# Fitting an antibody to a DUF982 surface

How can one binder cover exposed hydrophobic side chains while also satisfying the charged groups beside them? That is the problem posed by this largely helical site on a DUF982 domain-containing protein from the Rhizobium/Agrobacterium group.

Target sequence: MATGDWEKPVIIALPGFAHREVAGPFEALALLNEGWPTMAGAPFIKAKVACRAALEDRITPEQARRDFERAAREASRFQR

Starting antibody Fv: VH: EVQLQQSGAELVRAGSSVKMSCKASGYTFTKRYMNWVKQRPGQGLEWIGYINPGDGSTKYNEKFKGKTTLTVDKSSSTAYMQLRSLTSEDSAVYFCARISRLRRNGLFLYWGQGTTLTVSS VL: DISMTQGTSSLSARLGDRVTISCRASQDVNRNVNWYQQKPDGTVSLLIYYADILYSGVPSRFSGSGSGTDYSLTISTLEQEDIATYFCQQTNSLPFTFGGGTKLEIK

Predicted complex (target, then binder):
């Protein structure tokens, strides 16, 4: 049963966010804006733009999900 | 372009019922919840409820249960609000407003122009 | 129900002034606060969502801030077109509730 905009939540395991389930663009944007591990990469910027666009009904939630996943993968690389 | 076009001003007698409309265009009508909001002078804005146009399911603010009925006509992409047993307290401007997604997030991206209801005794 | 209180129902300021409109929730709303503008002709539009995110197309002179129970909307440099009534809204829980509005006038 879906509790957010994304049928499948994105699972992240980053410092400060360990084992978080992210259910949609609103939750994702909140995380990106508060303590995201890296703010330098193109995936981070694209994820923020995409999540805002999804919340403003300019793109689908699923499009934003893909960009957020990329940002999460990029952030995990900077941990090790 | 998303547009919500509401029906015209109404002047009705106390005790009667009224049904006003909100015609939607520029998006897939069944994919976004429609909300209704009441504005009385000096009372600010009050959320009345929402309807899922896909299946007709509704959620009402308890304050408006029994007063209001929300419906949709999918074929005309139109949402309706009926108010019954009208009193002077029902005199207000009523807005339809569409949220940003199908689920209930309360972010009202688009508003209709409002329908003024005046209830006379 | 969560009540939203705007402490000022009417506010006058001069062109170019910095204007701040406050909004207090009766309990923590976890930054689930939006701000709307209602022009004198009755037209309502979104300005700010999630306390501080500027809706695309809204002039950058508008900003939002706050957390917990205390939130505010700021217009950094007041312009003539900003004559309007401003409403905060909480979406943390149903029923969605609005502040009483702050009517902004230019003197």
């Amino acid at each position: 049963m879906a509790t957010g905009d994304w049928e499948k939540p994105v699972i992240i395991a980053l410092p400060g966010f360990a084992h978080r389930e992210v259910a949609g663009p609103f939750e994702a944007l909140a995380l990106l804006n508060e303590g995201w591990p890296t703010m330098a990469g193109a995936p981070f910027i694209k994820a923020k733009v995409a999540c805002r666009a999804a919340l403003e009904d300019r793109i689908t939630p699923e499009q934003a999900r893909r960009d957020f996943e990329r940002a999460a993968r990029e952030a995990s690389r900077f941990q090790r | 372009e998303v547009q919500l076009q509401q029906s015209g001003a109404e002047l009705v007698r106390a005790g009667s019922s009224v049904k006003m409309s909100c015609k939607a265009s520029g998006y897939t009508f069944t994919k976004r919840y429609m909300n209704w909001v009441k504005q009385r002078p000096g009372q600010g804005l009050e959320w009345i409820g929402y309807i899922n146009p896909g299946d007709g399911s509704t959620k009402y603010n308890e304050k408006f249960k029994g007063k209001t009925t929300l419906t949709v006509d999918k074929s005309s992409s139109t949402a309706y609000m009926q108010l019954r047993s009208l009193t002077s307290e029902d005199s207000a401007v009523y807005f339809c407003a569409r949220i940003s997604r199908l689920r209930r997030n309360g972010l009202f991206l688009y508003w209709g122009q409002g329908t003024t209801l005046t209830v006379s005794s | 129900d969560i009540s939203m209180t705007q402490g000022t129902s009417s506010l006058s300021a001069r062109l170019g002034d910095r204007v701040t409109i406050s909004c207090r929730a009766s309990q923590d709303v976890n930054r689930n606060v939006n701000w709307y503008q209602q022009k004198p002709d009755g037209t309502v539009s979104l300005l700010i969502y999630y306390a501080d995110i500027l809706y695309s197309g809204v002039p950058s002179r508008f900003s939002g801030s706050g957390s917990g129970t205390d939130y505010s909307l700021t217009i950094s440099t007041l312009e003539q077109e900003d004559i309007a009534t401003y409403f905060c809204q909480q979406t943390n829980s149903l029923p969605f509730t609005f502040g009483g509005g702050t009517k902004l006038e230019i003197k």

All structures and binding effects here are computational predictions, not experimental measurements. H: and L: mark the antibody's heavy and light chains, and target residues have no prefix. Numbering is sequential along each chain. Each variant is made from, and compared with, the best design so far, called the template.

## CDR-L2 and CDR-H3

How would H:R101N+L:R31K+L:Y49V+L:Y50K change the interaction? It is predicted to weaken it greatly. In the template, L:Y49 lies against L55 and E56 and hydrogen-bonds to E56, while L:Y50 covers F26 and A30; the replaced arginines make little contact. The variant cannot be placed reliably, so the loss of the tyrosines is only a plausible cause.

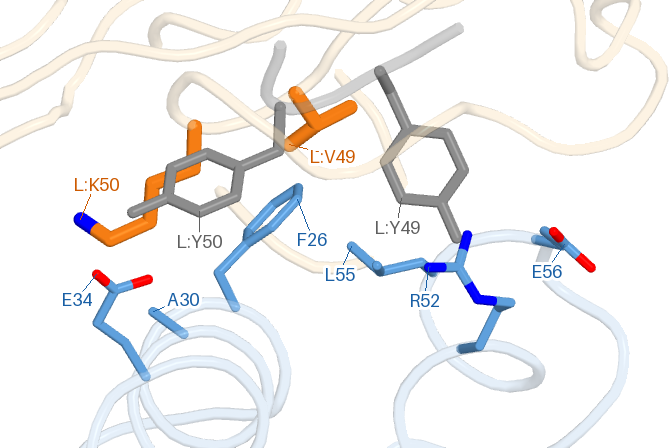
L:Y50K and L:Y49V near F26, A30, L55 and E56, with old side chains gray, new ones orange and target residues blue. Each close-up shows one of several predicted models, with close polar atoms joined by dashes; the text goes by what most predictions agree on, which may be fewer bonds.

Is binding preserved in H:R101V+H:R104I+L:Y50L+L:Y55R? It is predicted to be preserved and improved, making this the template. H:R101 only grazes D5, whereas H:V101 settles against D5 and L55, suggesting that a compact hydrophobic group fits here. H:L102 gains a backbone hydrogen bond to D5. L:L50 keeps F26 but releases A30, L:R55 still meets E56, and H:I104 has no stable partner.

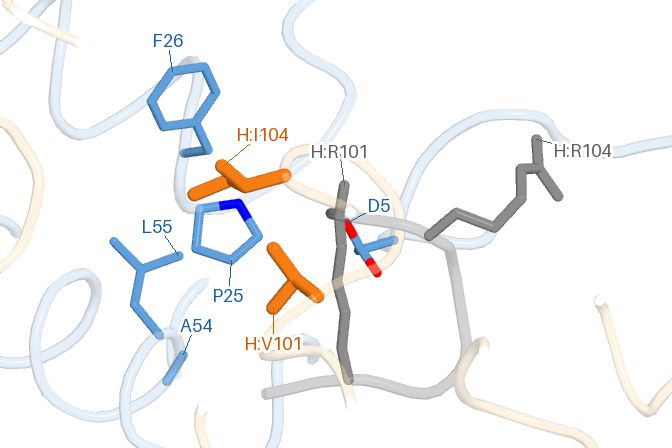
H:R101V and H:R104I, with D5, F26 and L55.

Is H:L102V+H:L109A predicted to improve on the template? No, it is a large step backward, with no dependable binding geometry. Valine could in principle keep H:L102's backbone bond to D5, but alanine is probably too short to replace H:L109 against E56 and D57.

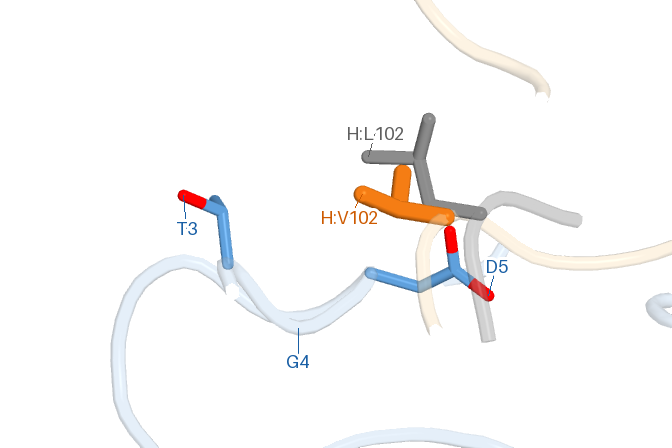
H:L102V beside T3, G4 and D5.

How would H:V101R+H:I104R+H:L109A+L:N30G affect binding? It would weaken it sharply, by prediction, leaving the complex uncertain. H:I104 and L:N30 have no lasting contacts to lose. Likelier causes are replacing H:V101, which rests on D5 and L55, and again shortening H:L109.

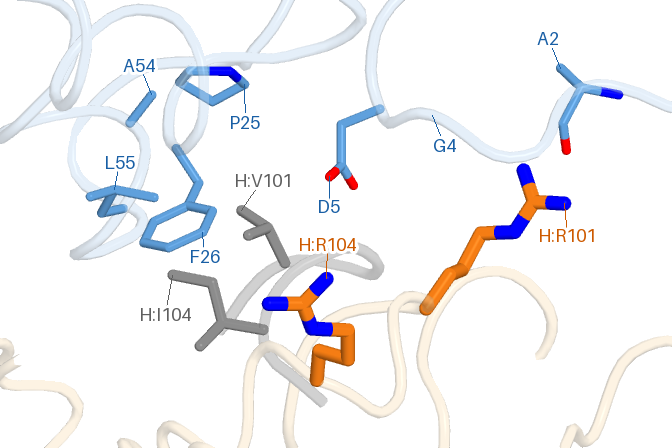
H:V101R and H:I104R overlaid on the template's pose, near D5, F26 and L55.

Does binding survive H:N105S? Yes, it is essentially preserved in the model, and the template stays. Neither of these small polar residues steadily engages the target.

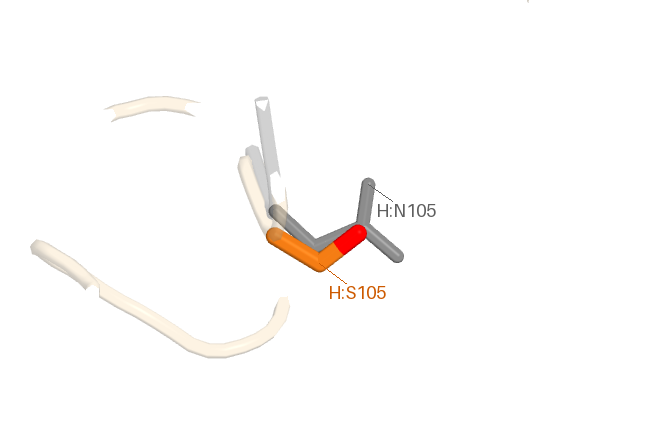
H:N105S, with no target residue near enough to draw.

Is H:L109S expected to be an improvement? No, it is a major setback, and no clear binding mode emerges. This substitution isolates the leucine's importance: its hydrocarbon bulk probably supports E56 and D57 in a way that small, polar serine cannot.

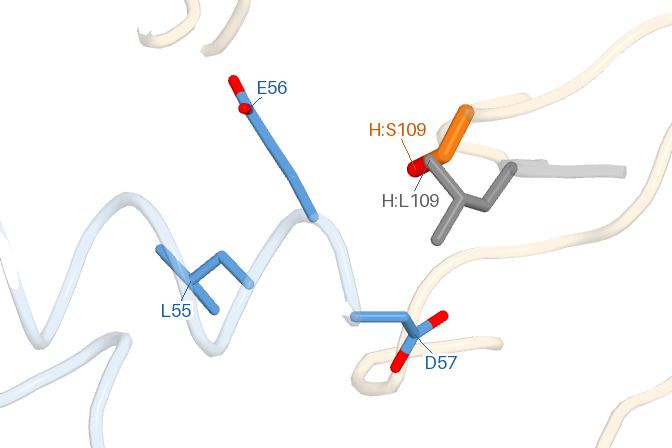
H:L109S beside L55, E56 and D57.

## Around F26, N33 and R58

What would H:I104R+L:N32R+L:S56Q do to the interaction? It is predicted to strengthen it, and the variant becomes the template. L:R32 lies against F26, which the asparagine only brushes. L:Q56 keeps the backbone bond to E56 and also hydrogen-bonds to R58, while H:R104 finds no steady partner. Nearby, H:L107 gains contact with L55. Longer light-chain side chains may help, though their effects are not separated.

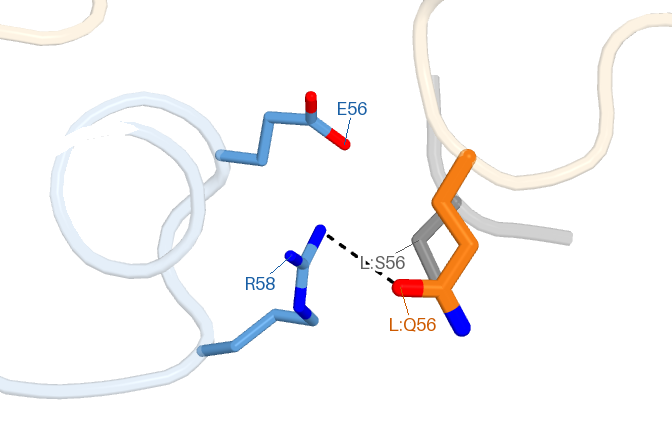
L:S56Q with E56 and R58.

Is binding preserved in H:R98K+H:R104I+H:N105V? No, predicted binding is reduced. H:K98 retains the salt bridge to D57, but H:R32 loses its own, and H:L107 leaves L55. Contact with F26 passes from H:N105, which touches it in this template, to H:I104. Keeping a charge may not suffice to keep the surrounding network.

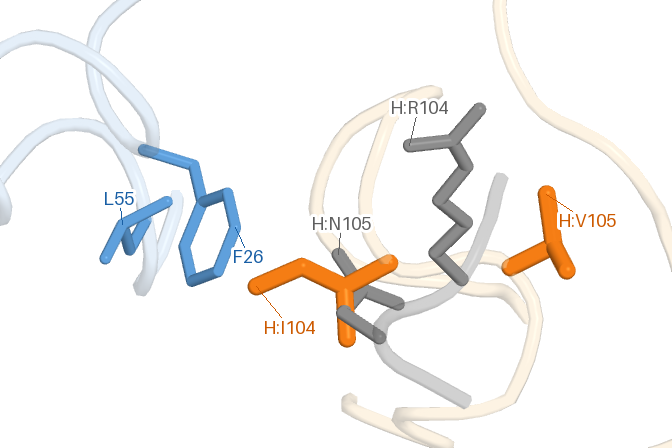
H:R104I and H:N105V near F26 and L55, with the template overlaid on the new pose.

Is L:D52N predicted to do better than the template? Yes, it is an improvement and is carried forward. The aspartate has no stable contact, whereas asparagine hydrogen-bonds to N33, and L:I53 now meets N33 too. The amide can donate hydrogen bonds and removes a negative charge near an acidic surface; either could explain the gain.

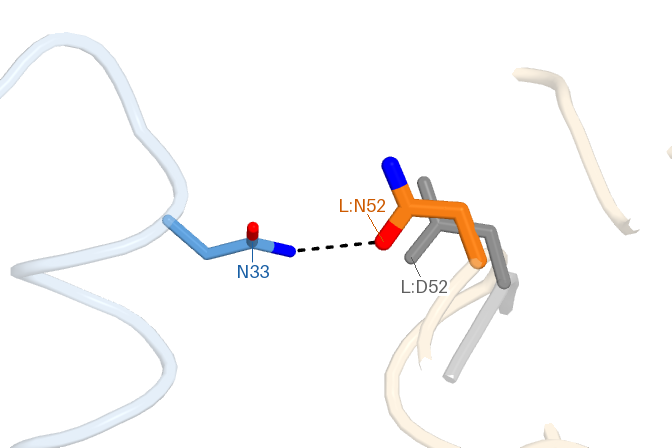
L:D52N beside N33.

## The heavy chain at L55, E56 and D57

How would H:S100D+H:L109I+L:R32L+L:N52S change binding? It is predicted to weaken it severely, with no trustworthy pose. In the template, H:S100 touches L55, H:L109 supports E56 and D57, L:R32 engages F26 and E34, and L:N52 bonds to N33. Aspartate may be repelled by the nearby acids, but any of these substitutions could contribute.

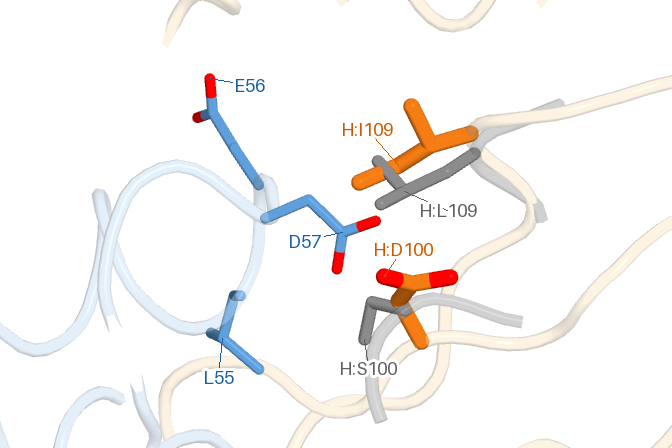
H:L109I and H:S100D overlaid on the template's pose, near L55, E56 and D57.

Does H:R32N+H:V101D+H:Y110H preserve binding? No, computed binding is greatly reduced. H:N32 loses the salt bridge to D57, and H:D101 gives up packing against D5 and L55, merely grazing T3. H:H110, like the tyrosine, stays marginal. Removing a positive charge while adding a negative one probably suits this acidic patch poorly.

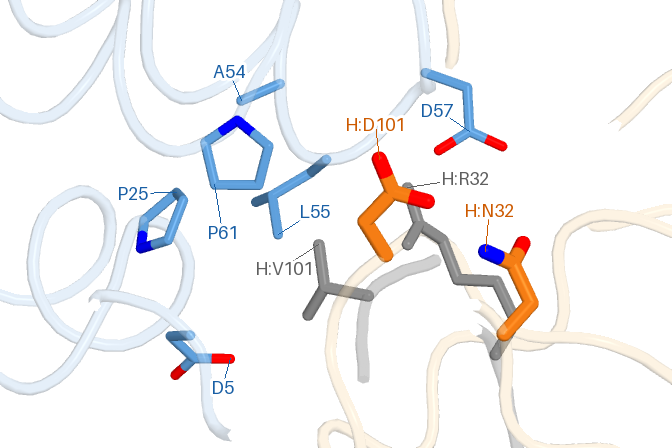
H:V101D and H:R32N with D5, L55 and D57.

Is H:L102V+H:N105S a predicted improvement? Yes, and it becomes the template. H:L102 by now only skims T3, G4 and D5, whereas H:V102 nestles against G4, P25 and L55. Its neighbor H:V101 trades D5 for P61 and a backbone hydrogen bond to D57, and H:S105 maintains contact with F26. The loop appears better seated, which suggests that H:L109A drives the earlier loss with H:L102V.

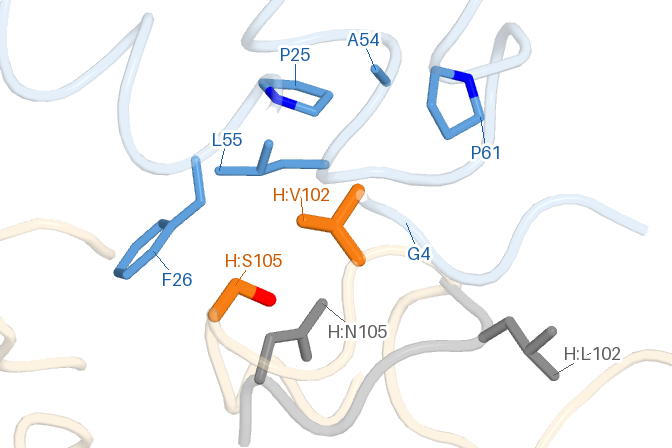
H:L102V and H:N105S near G4, P25, F26 and L55, with the previous template overlaid on the new pose.

How would H:S100R+H:L107T+H:L109R+L:R55K alter the interaction? It is expected to weaken it greatly, and the binder cannot be placed with confidence. H:S100 bonds to the backbone of L55, H:L107 rests against that residue, and H:L109 and L:R55 meet E56. Arginines may be too bulky here despite their complementary charge.

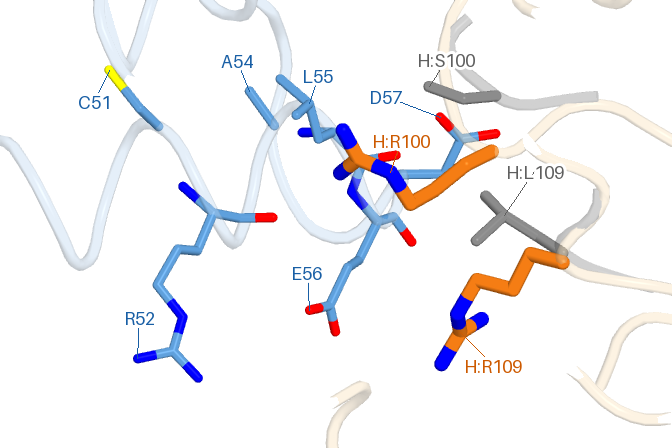
H:S100R and H:L109R overlaid on the template's pose, near L55, E56 and D57.

## The target's N-terminus and the patch from P25 to E34

Is binding preserved in H:K31D+L:R31K? Yes, predicted binding is essentially the same, so the template stands. H:D31 grazes M1, as the lysine does, and also A2. L:K31 loses the arginine's salt bridge to E34 without evident cost, hinting that it contributes little.

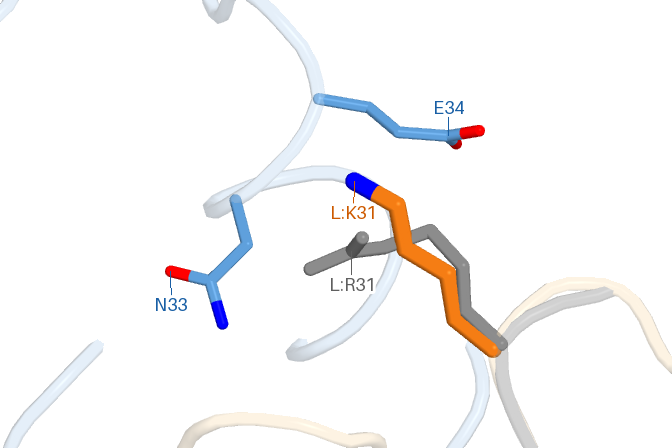
L:R31K near N33 and E34.

Is H:K31D alone predicted to be an improvement? No, it is roughly equal and is not adopted. Either residue only brushes M1, which probably explains why reversing the charge is tolerated.

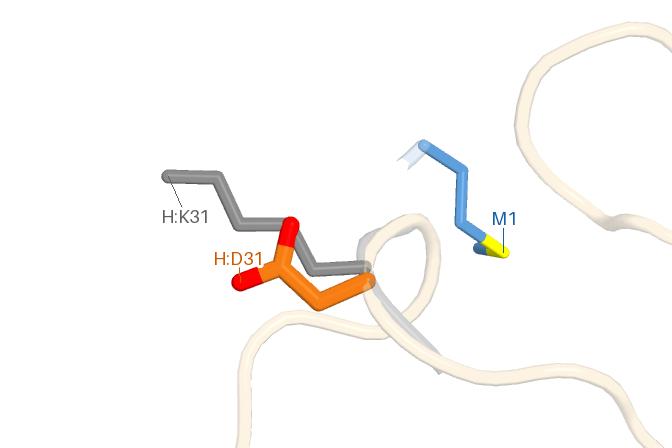
H:K31D beside M1.

What would H:V102F+L:I53E do to binding? It would weaken it, according to the model. H:F102 keeps the valine's partners and adds F26, A54 and P61. L:E53 still meets L29, N33 and R52, and forms salt bridges with K48 and R52. However, H:R104 and L:R32 lose F26, and H:V101 loses P61. The larger ring may displace its neighbors, but the contacts do not settle the cause.

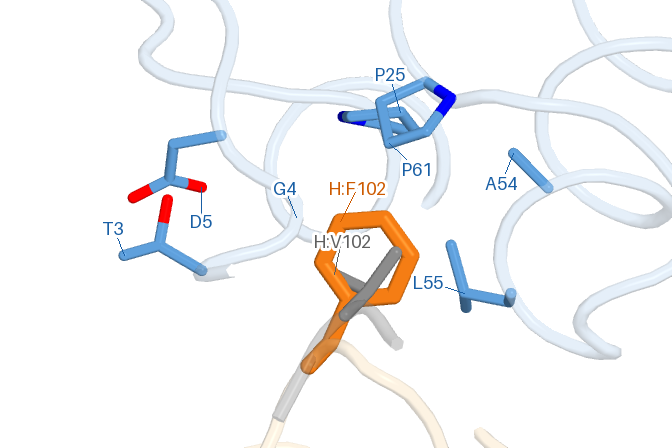
H:V102F among G4, P25, A54, L55 and P61.

Does L:R31K alone preserve binding? Yes, it is predicted to be essentially unchanged, and the template is kept. Here lysine reproduces the arginine's packing and salt bridge with E34, consistent with their shared charge.

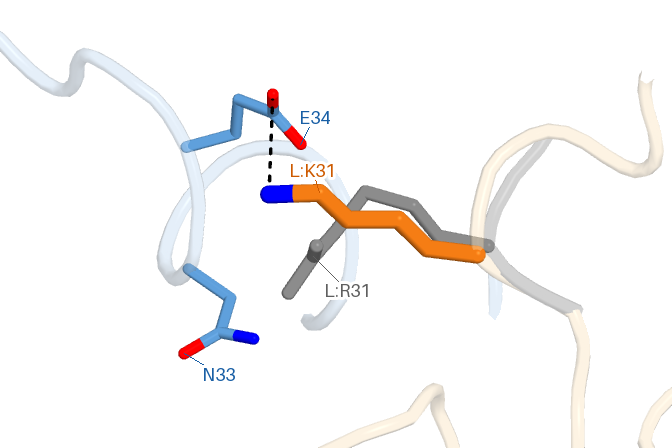
L:R31K with N33 and E34.

## The whole interface

The best design is the template established by H:L102V+H:N105S, predicted to bind far better than the starting antibody. Altogether it carries H:R101V+H:L102V+H:N105S+L:N32R+L:Y50L+L:D52N+L:Y55R+L:S56Q.

Final sequence: VH: EVQLQQSGAELVRAGSSVKMSCKASGYTFTKRYMNWVKQRPGQGLEWIGYINPGDGSTKYNEKFKGKTTLTVDKSSSTAYMQLRSLTSEDSAVYFCARISVVRRSGLFLYWGQGTTLTVSS VL: DISMTQGTSSLSARLGDRVTISCRASQDVNRRVNWYQQKPDGTVSLLIYLANILRQGVPSRFSGSGSGTDYSLTISTLEQEDIATYFCQQTNSLPFTFGGGTKLEIK

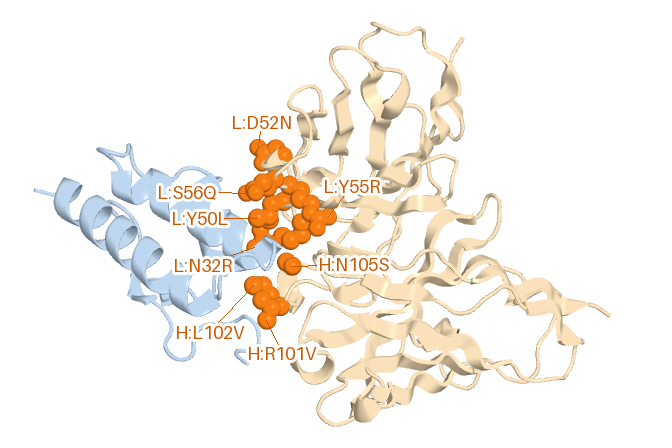
The final complex, with the target pale blue, the binder pale orange and side chains that differ from the start as orange spheres.

What does this target want from a binder? The predictions favor a close fit around L55, E56 and D57. Arginines H:R32 and H:R98 pair with D57, L:Y49 hydrogen-bonds to E56, and H:L109 supplies nonpolar bulk. They also favor compact hydrophobic residues along CDR-H3, with H:V101 against P61, H:V102 against P25 and L55, and H:L107 against L55.

On the light chain, the favored design uses the neutral amides L:N52 and L:Q56 to reach N33 and R58. Aliphatic L:L50 and L:I53 cover the helix around L29, and the long L:R32 lies against F26. Among the retained substitutions, only L:D52N shows a benefit on its own.

The predictions argue most clearly against replacing H:L109, since every variant that does so fares far worse. More tentatively, because the evidence comes from combined substitutions, they disfavor acids in place of H:S100 or H:V101, arginines crowded against L55 and E56, and pairing a large ring at H:V102 with an acid at L:I53. Peripheral H:K31 and L:R31 tolerate the substitutions tried but offer no predicted gain.